Researcher: The target is bacterial large ribosomal subunit protein bL9.

Target sequence: MEVILLQRVEKLGKMGDVVNVRTGYARNFLLPKKVALRATKENISHFDKEKATLEKLNVKHKEEAEILGSRLEDSMAVLIRQASESGQLYGSISARDIATALNNEHITKNNVKIDHPIKTIGIHTVRLQLHPEVSVQIKVNAAMSEDEAKAQAKTFEHLTTNVEEKNEEKKAKETKEAKADKGPNKPKETEEAEGTAEE

Starting binder: GKRKEALRDFLFKLREFYEERGGNMEPDEIQEAYDYVEEKTGVDPDAEENFELFSKAFRFLEKYEDDEEYYELAEEFVERQ

This is the structural model for those sequences.
Amino acid sequence: MEVILLQRVEKLGKMGDVVNVRTGYARNFLLPKKVALRATKENISHFDKEKATLEKLNVKHKEEAEILGSRLEDSMAVLIRQASESGQLYGSISARDIATALNNEHITKNNVKIDHPIKTIGIHTVRLQLHPEVSVQIKVNAAMSEDEAKAQAKTFEHLTTNVEEKNEEKKAKETKEAKADKGPNKPKETEEAEGTAEE
Amino acid sequence: GKRKEALRDFLFKLREFYEERGGNMEPDEIQEAYDYVEEKTGVDPDAEENFELFSKAFRFLEKYEDDEEYYELAEEFVERQ
Repeated sequence: MEVILLQRVEKLGKMGDVVNVRTGYARNFLLPKKVALRATKENISHFDKEKATLEKLNVKHKEEAEILGSRLEDSMAVLIRQASESGQLYGSISARDIATALNNEHITKNNVKIDHPIKTIGIHTVRLQLHPEVSVQIKVNAAMSEDEAKAQAKTFEHLTTNVEEKNEEKKAKETKEAKADKGPNKPKETEEAEGTAEE
Repeated sequence: GKRKEALRDFLFKLREFYEERGGNMEPDEIQEAYDYVEEKTGVDPDAEENFELFSKAFRFLEKYEDDEEYYELAEEFVERQ
């Protein structure tokens, strides 16, 4: 079945794309949820007339999602679970568990995208999809106790701080090199007093 | 028969994807489940005679999405079809 997308759908296409999909998928999911329309000449023509309005709404919703995303990026969801001595969880952590732990009125399990099952103790990265075109990363801290969670968080924070400090030193060095390159090519020879260490 | 086996395999495959994503599914995984069942069983879930039966699978998955006994309930559901 050919459908025209009304919004971006990951791994299928973007707004306005005509894609061929399984009939059951379209009739049970895409069409009822109004994520797509049947790609009839009438629906394509209607989409073309509504395109500017849909894009304006999409931009507005995207901007709102970007603001929410900037507040949530690298947030940590702490989940206390029992595990084996090897650190294997007896179950897996669900999207609903993560959404509940984040405790944000704008986040539900539908926003939480888990690419690989979380089955071990430690700090994991998952995506929050806040808009079809906006996603951010968060951290899931799976631990057997609150004390272990705090220890894992401190270890993660220490490693992140060291990386940031190293990157900042490298960036500062590059900035100094850029200024030095600009400085030596000064076009004028006339300077007031105190033009001492210039190159 | 073959239709019930195909429906069972479809319900199980959808649940496997759902659990792999921690309680969600990706759009391409839904299409993969359709393709998987047709390839494995030879039953076309999109054929007119099969469409309504396989459409019930999405309602079943949604109703029991948080149920730890999903597979047992799915077996019972398939038997009643």

Modeller: All structures and outcomes here are computed, from assessments of modelled interfaces, and none is measured.

Researcher: What does F10R do in the binder's first helix?

Modeller: It is predicted to bind far worse. Neither side chain keeps a steady contact with the target, so direct contacts don't explain this. Phe10 may support the binder's own fold in a way that charged arginine cannot.

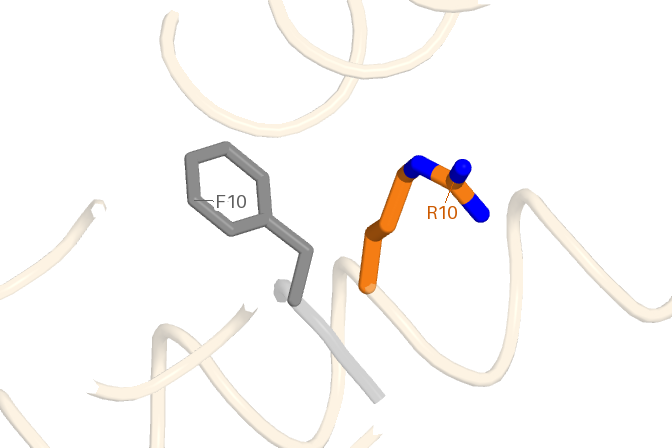
F10R is shown with no target residue near enough to draw; close-ups use gray for old side chains, orange for new and blue for the target. Throughout, dashed lines are the polar contacts of just the one model drawn; a bond that most other predictions lack is treated as absent in the text.

Researcher: And E26H with E29N, in the loop after that helix?

Modeller: Predicted affinity rises, and this mutant becomes the parent sequence. Binder Glu26 sits near the like charge of target Glu10, whereas His26 rests against target Lys113 in a shifted pose. Position 29 has no steady contact either way. Less repulsion may help, though binder Asp28 now approaches Glu10, and neither replacement is isolated.

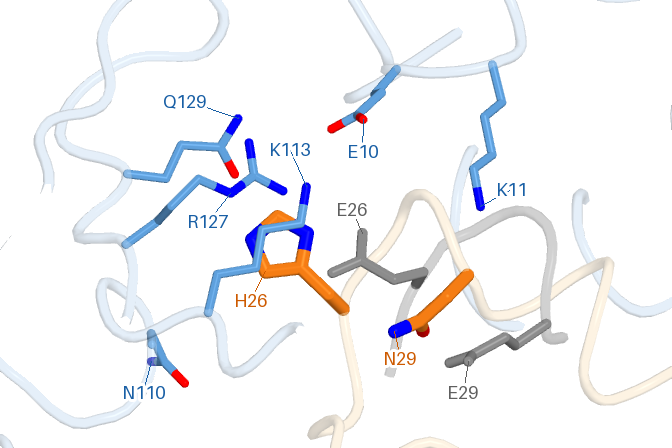
E26H and E29N, with target Glu10, Lys11, Asn110 and Lys113.

Researcher: What about P27L in that loop, with Y34M in the second helix?

Modeller: The pair is predicted to be beneficial, and both carry forward. Leu27 keeps proline's backbone hydrogen bond to target Tyr25 and adds nonpolar contact with target Phe29, Leu30 and Val35. Met34 gives up tyrosine's hydrogen bonds to target Gly24 and Asn28 but still lies against Arg22, Gly24 and Tyr25. Added hydrophobic contact may outweigh the lost bonds.

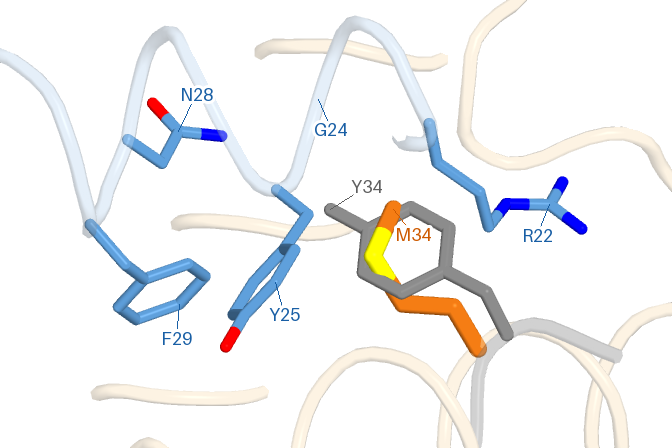
Y34M, with target Arg22, Gly24, Tyr25 and Asn28.

Researcher: How do G22I and M34S fare?

Modeller: This is a far poorer predicted binder, with no reliable placement on the target. Gly22, ending the first helix, only grazes target residues including Ala95 and Pro117. Isoleucine might crowd that spot, while serine might leave Met34's space unfilled. Either could be responsible.

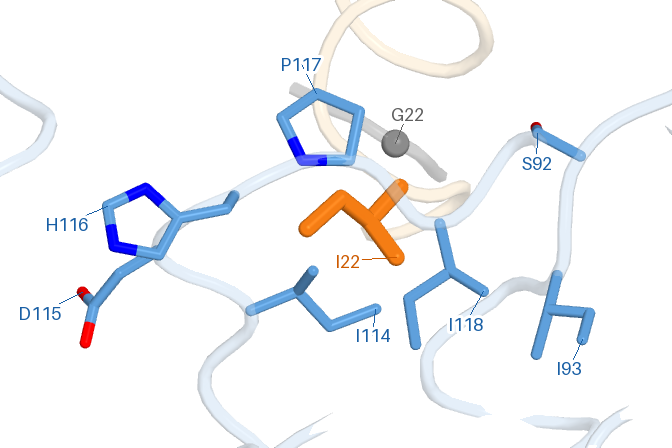
G22I, overlaid on the earlier pose, with target Ser92, Ile93, Ile114 and Pro117.

Researcher: What happens with the loop replacements N24M and L27W?

Modeller: Predicted affinity falls sharply. Met24 still touches target Ile114 but loses asparagine's hydrogen bond to its backbone. Trp27 reaches target Val9 and Lys33, keeps Leu30 and Val35, and loses Phe29. The missing bond or the bulky ring could be costly.

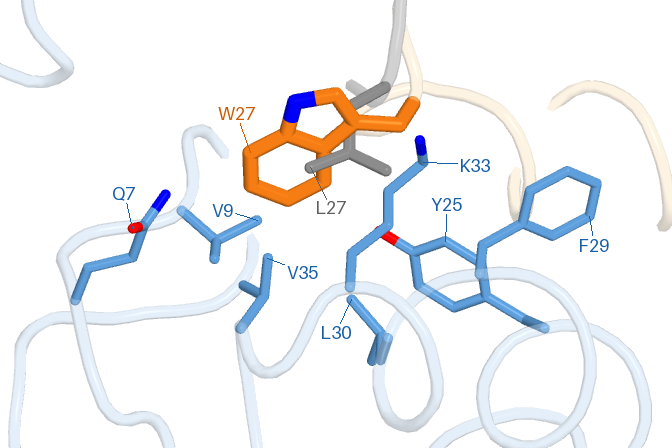
L27W, with target Val9, Phe29, Leu30, Lys33 and Val35.

Researcher: And E62K, in the third helix?

Modeller: It is predicted to bind better and joins the parent sequence. Glu62 only brushes target Arg96 and Lys109, while Lys62 hydrogen-bonds to target Asn110. Binder Asn24 also gains bonds to the backbone of target Val112 and Ile114, and binder Glu19 bonds through its backbone to target Lys119. Lysine's long hydrogen-bond donor may help seat this side of the interface.

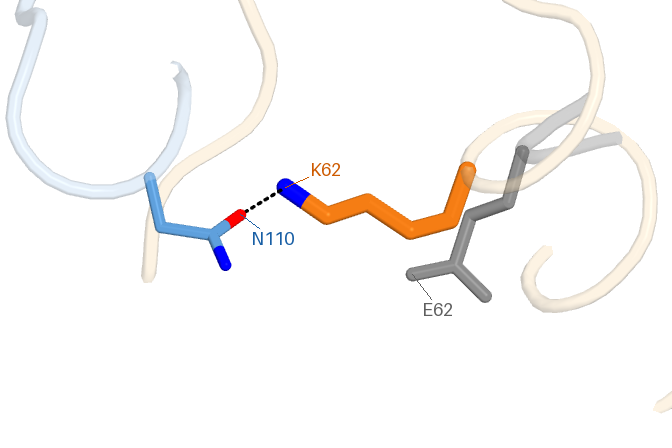
E62K, with target Asn110.

Researcher: What do N24S and H26L do to the loop?

Modeller: They are predicted to be strongly deleterious, and the pose moves. Ser24 has no steady contact, giving up asparagine's bonds to target Val112 and Ile114. Leu26 leaves target Lys113 and merely skims Phe29. Together they appear to remove the loop's anchorage.

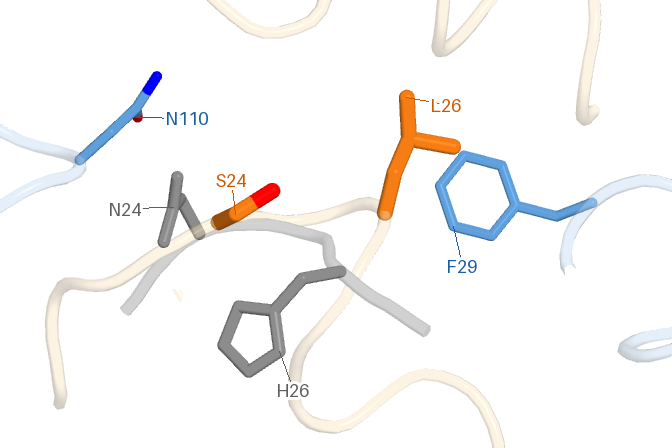
N24S and H26L, with target Phe29 and Asn110.

Researcher: What about Q31L in the second helix?

Modeller: The mutant is far inferior by the score. Gln31 nestles against target Val21, Arg22 and Tyr25 and hydrogen-bonds to the Arg22 backbone. Leucine loses that bond and the Val21 contact. The site seems to need a polar tip as well as shape.

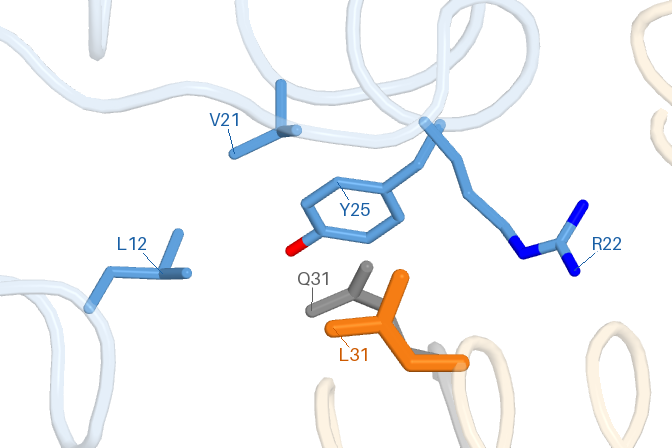
Q31L, with target Val21, Arg22 and Tyr25.

Researcher: Binder Asp28 is close to target Glu10. What does D28S do?

Modeller: Predicted affinity falls. Serine removes the like-charge pairing and still touches Glu10, but it loses aspartate's salt bridge to target Lys113. That attraction may be worth more than the repulsion costs.

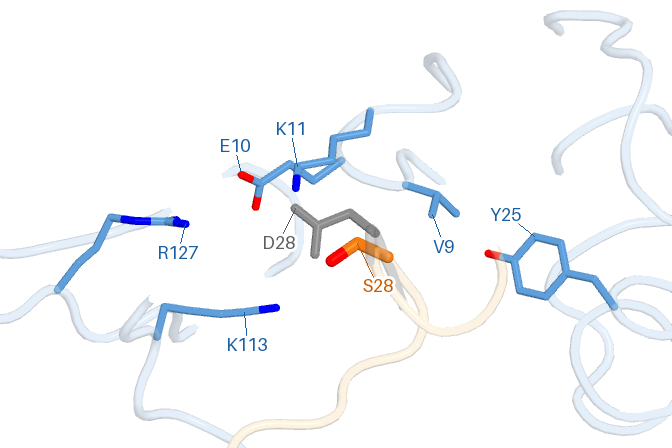
D28S, with target Glu10, Lys11 and Lys113.

Researcher: And N24F with D28A?

Modeller: That mutant is predicted to bind much worse. Phe24 lies against target Lys113 without asparagine's bonds to Val112 and Ile114, and Ala28 loses the Lys113 salt bridge. Nonpolar contact apparently cannot replace these polar links, though their separate costs are unknown.

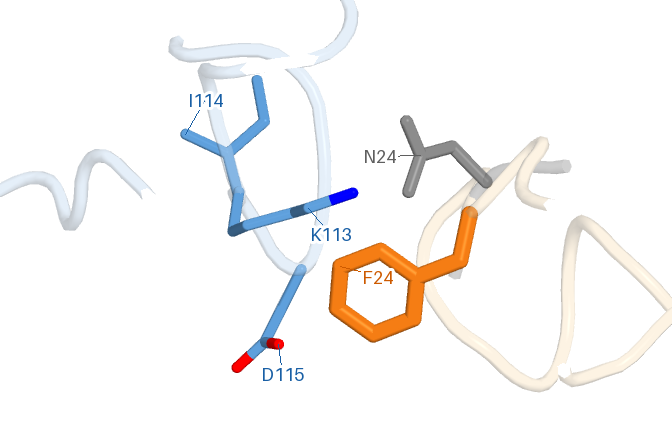
N24F, with target Lys113, Ile114 and Asp115.

Researcher: How does F58K fare in the third helix?

Modeller: It is a much poorer predicted binder, and its position on the target becomes uncertain. Phe58 rests against target Phe29. Lysine probably disrupts this aromatic pairing by bringing charge to a hydrophobic spot.

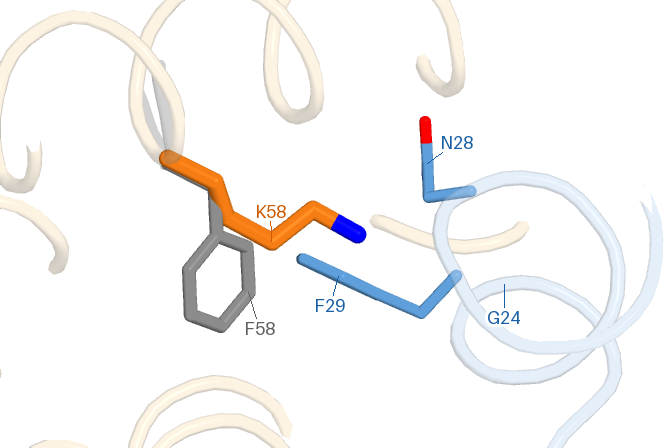
F58K, overlaid on the earlier pose, with target Gly24, Asn28 and Phe29.

Researcher: What about D46N and E65G, in the loops flanking that helix?

Modeller: Predicted affinity drops steeply. Asn46 still hydrogen-bonds to the target backbone but loses aspartate's salt bridge to target Arg22. Gly65 loses glutamate's bridge to target Lys109. Each removes a partner for a positive charge, so both may contribute.

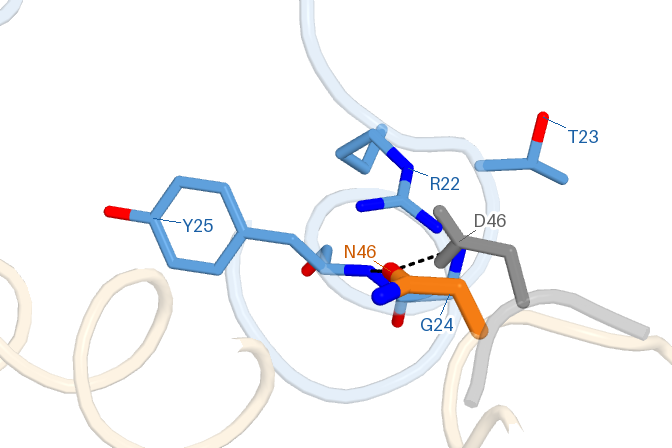
D46N, with target Arg22, Thr23, Gly24 and Tyr25.

Researcher: And D28A with I30A, at the start of the second helix?

Modeller: The combination is predicted to be highly deleterious. Ala28 again lacks the bridge to target Lys113. Ala30 still touches target Tyr25 and Phe29, but presumably fills the space beside those rings less well than isoleucine.

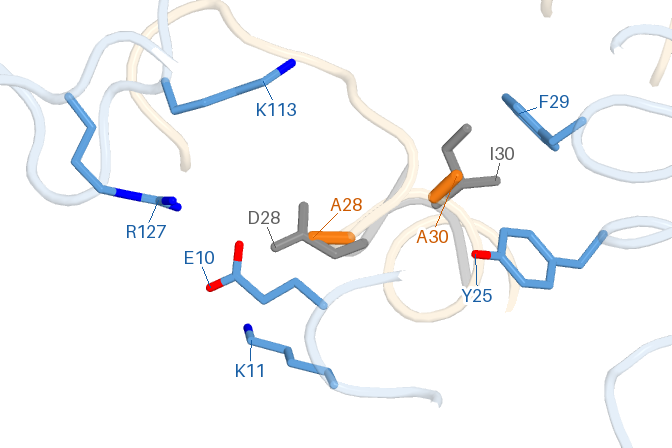
D28A and I30A, with target Glu10, Tyr25, Phe29 and Lys113.

Researcher: What happens with M34I and F58H?

Modeller: By the score, this mutant is far inferior. Ile34 keeps target Arg22 and Tyr25 but loses methionine's contact with Gly24. His58 still meets target Phe29, with a smaller, more polar ring. Branching at 34 or polarity at 58 may spoil the fit.

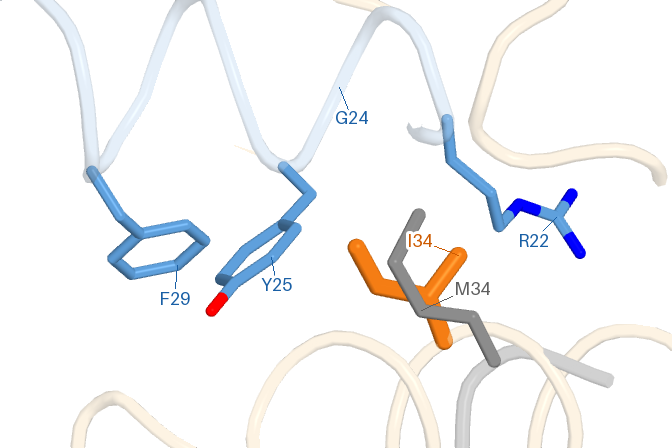
M34I, with target Arg22, Gly24 and Tyr25.

Researcher: How about the loop replacements G23H and D66E?

Modeller: They give a poorer predicted binder. Gly23 lightly touches the target from Ile114 to Pro117, while His23 instead grazes Ser94, Ala95 and Lys109. Glu66 retains the salt bridges to target Arg96 and Lys109 but loses contact with Ser94. With the bridges intact, altered loop geometry is a plausible cause.

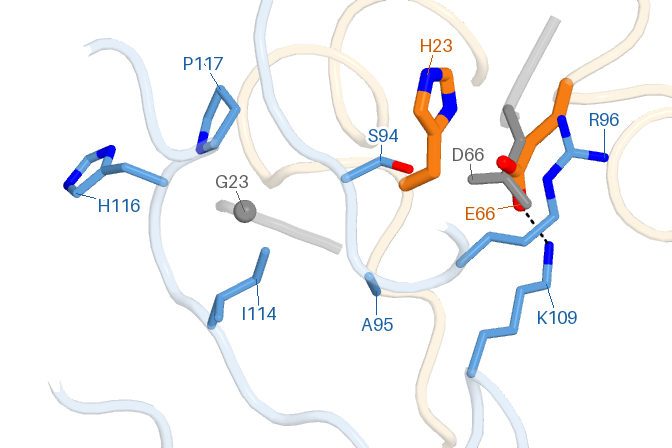
G23H and D66E, with target Ser94, Ala95, Arg96 and Lys109.

Researcher: And G23Q with F58N?

Modeller: Predicted affinity falls a long way. Gln23 makes only faint contact with target Ile114 and Asp115, and neighbouring binder Asn24 loses its bonds to Ile114. Asn58 stays beside target Phe29 without an aromatic ring. Losing glycine's flexibility or phenylalanine's hydrophobic face could account for it.

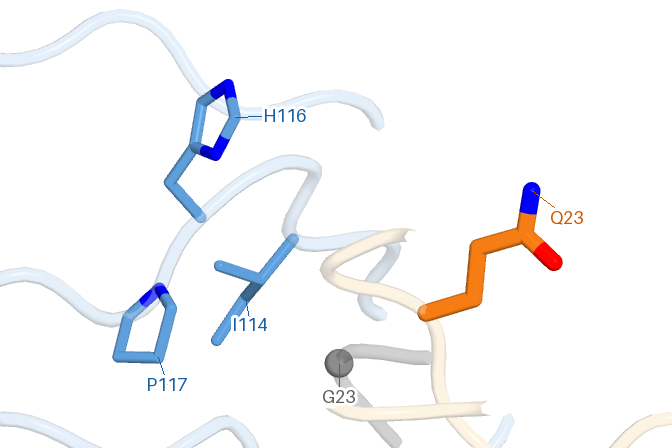
G23Q, with target Ile114, His116 and Pro117.

Researcher: What do I30M and Q31S do?

Modeller: They are predicted to bind far worse. Met30 preserves contact with target Tyr25 and Phe29. Ser31 keeps only Tyr25, losing Val21 and the Arg22 backbone bond. That echoes Q31L and suggests serine is too short, although methionine may share the blame.

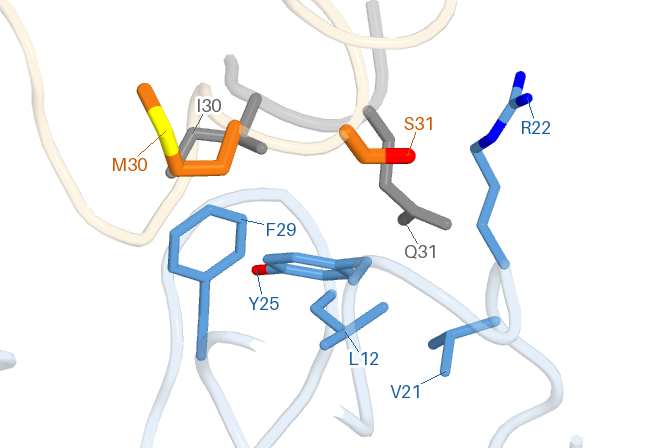
I30M and Q31S, with target Val21, Arg22, Tyr25 and Phe29.

Researcher: Which design is best overall?

Modeller: The parent sequence carrying E26H, P27L, E29N, Y34M and E62K. It is predicted to bind far better than the start, with a confidently modelled interface.

Final binder: GKRKEALRDFLFKLREFYEERGGNMHLDNIQEAMDYVEEKTGVDPDAEENFELFSKAFRFLKKYEDDEEYYELAEEFVERQ

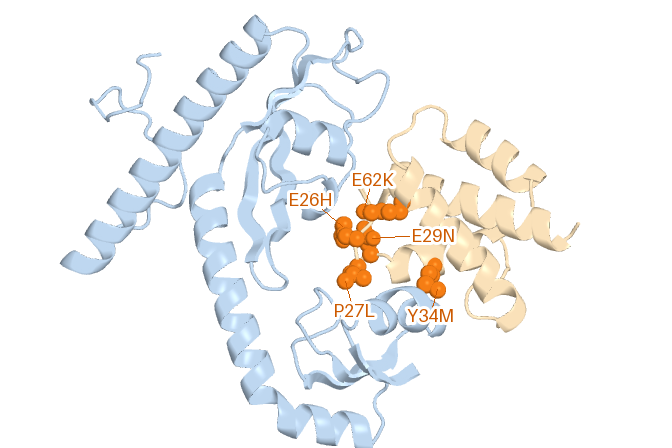
The final complex, with the target pale blue, the binder pale orange and side chains that differ from the start as orange spheres.

Researcher: What does this target want from a binder?

Modeller: The predictions favor hydrophobic side chains around target Tyr25 and Phe29, namely binder Ile30, Met34 and especially aromatic Phe58, with Leu27 nearby. They also favor well-placed hydrogen bonds: binder Gln31 to the target's Arg22 backbone, Asn24 to its Val112 and Ile114 backbone, and Lys62 to its Asn110.

Acidic binder residues meet the target's positive charges: Asp35, Glu38, Asp44 and Asp46 surround Arg22, Asp28 pairs with Lys113, and Glu65 and Asp66 cover Lys109 and Arg96. More acid is not always favored, since the best design drops glutamate at 26, 29 and 62.

The predictions argue against charge at binder positions 10 and 58, leucine in place of Gln31, and removing the acid at 28. From paired replacements only, they also favor keeping Asn24 and the glycines at 22 and 23, and avoiding small side chains at 30 and 34.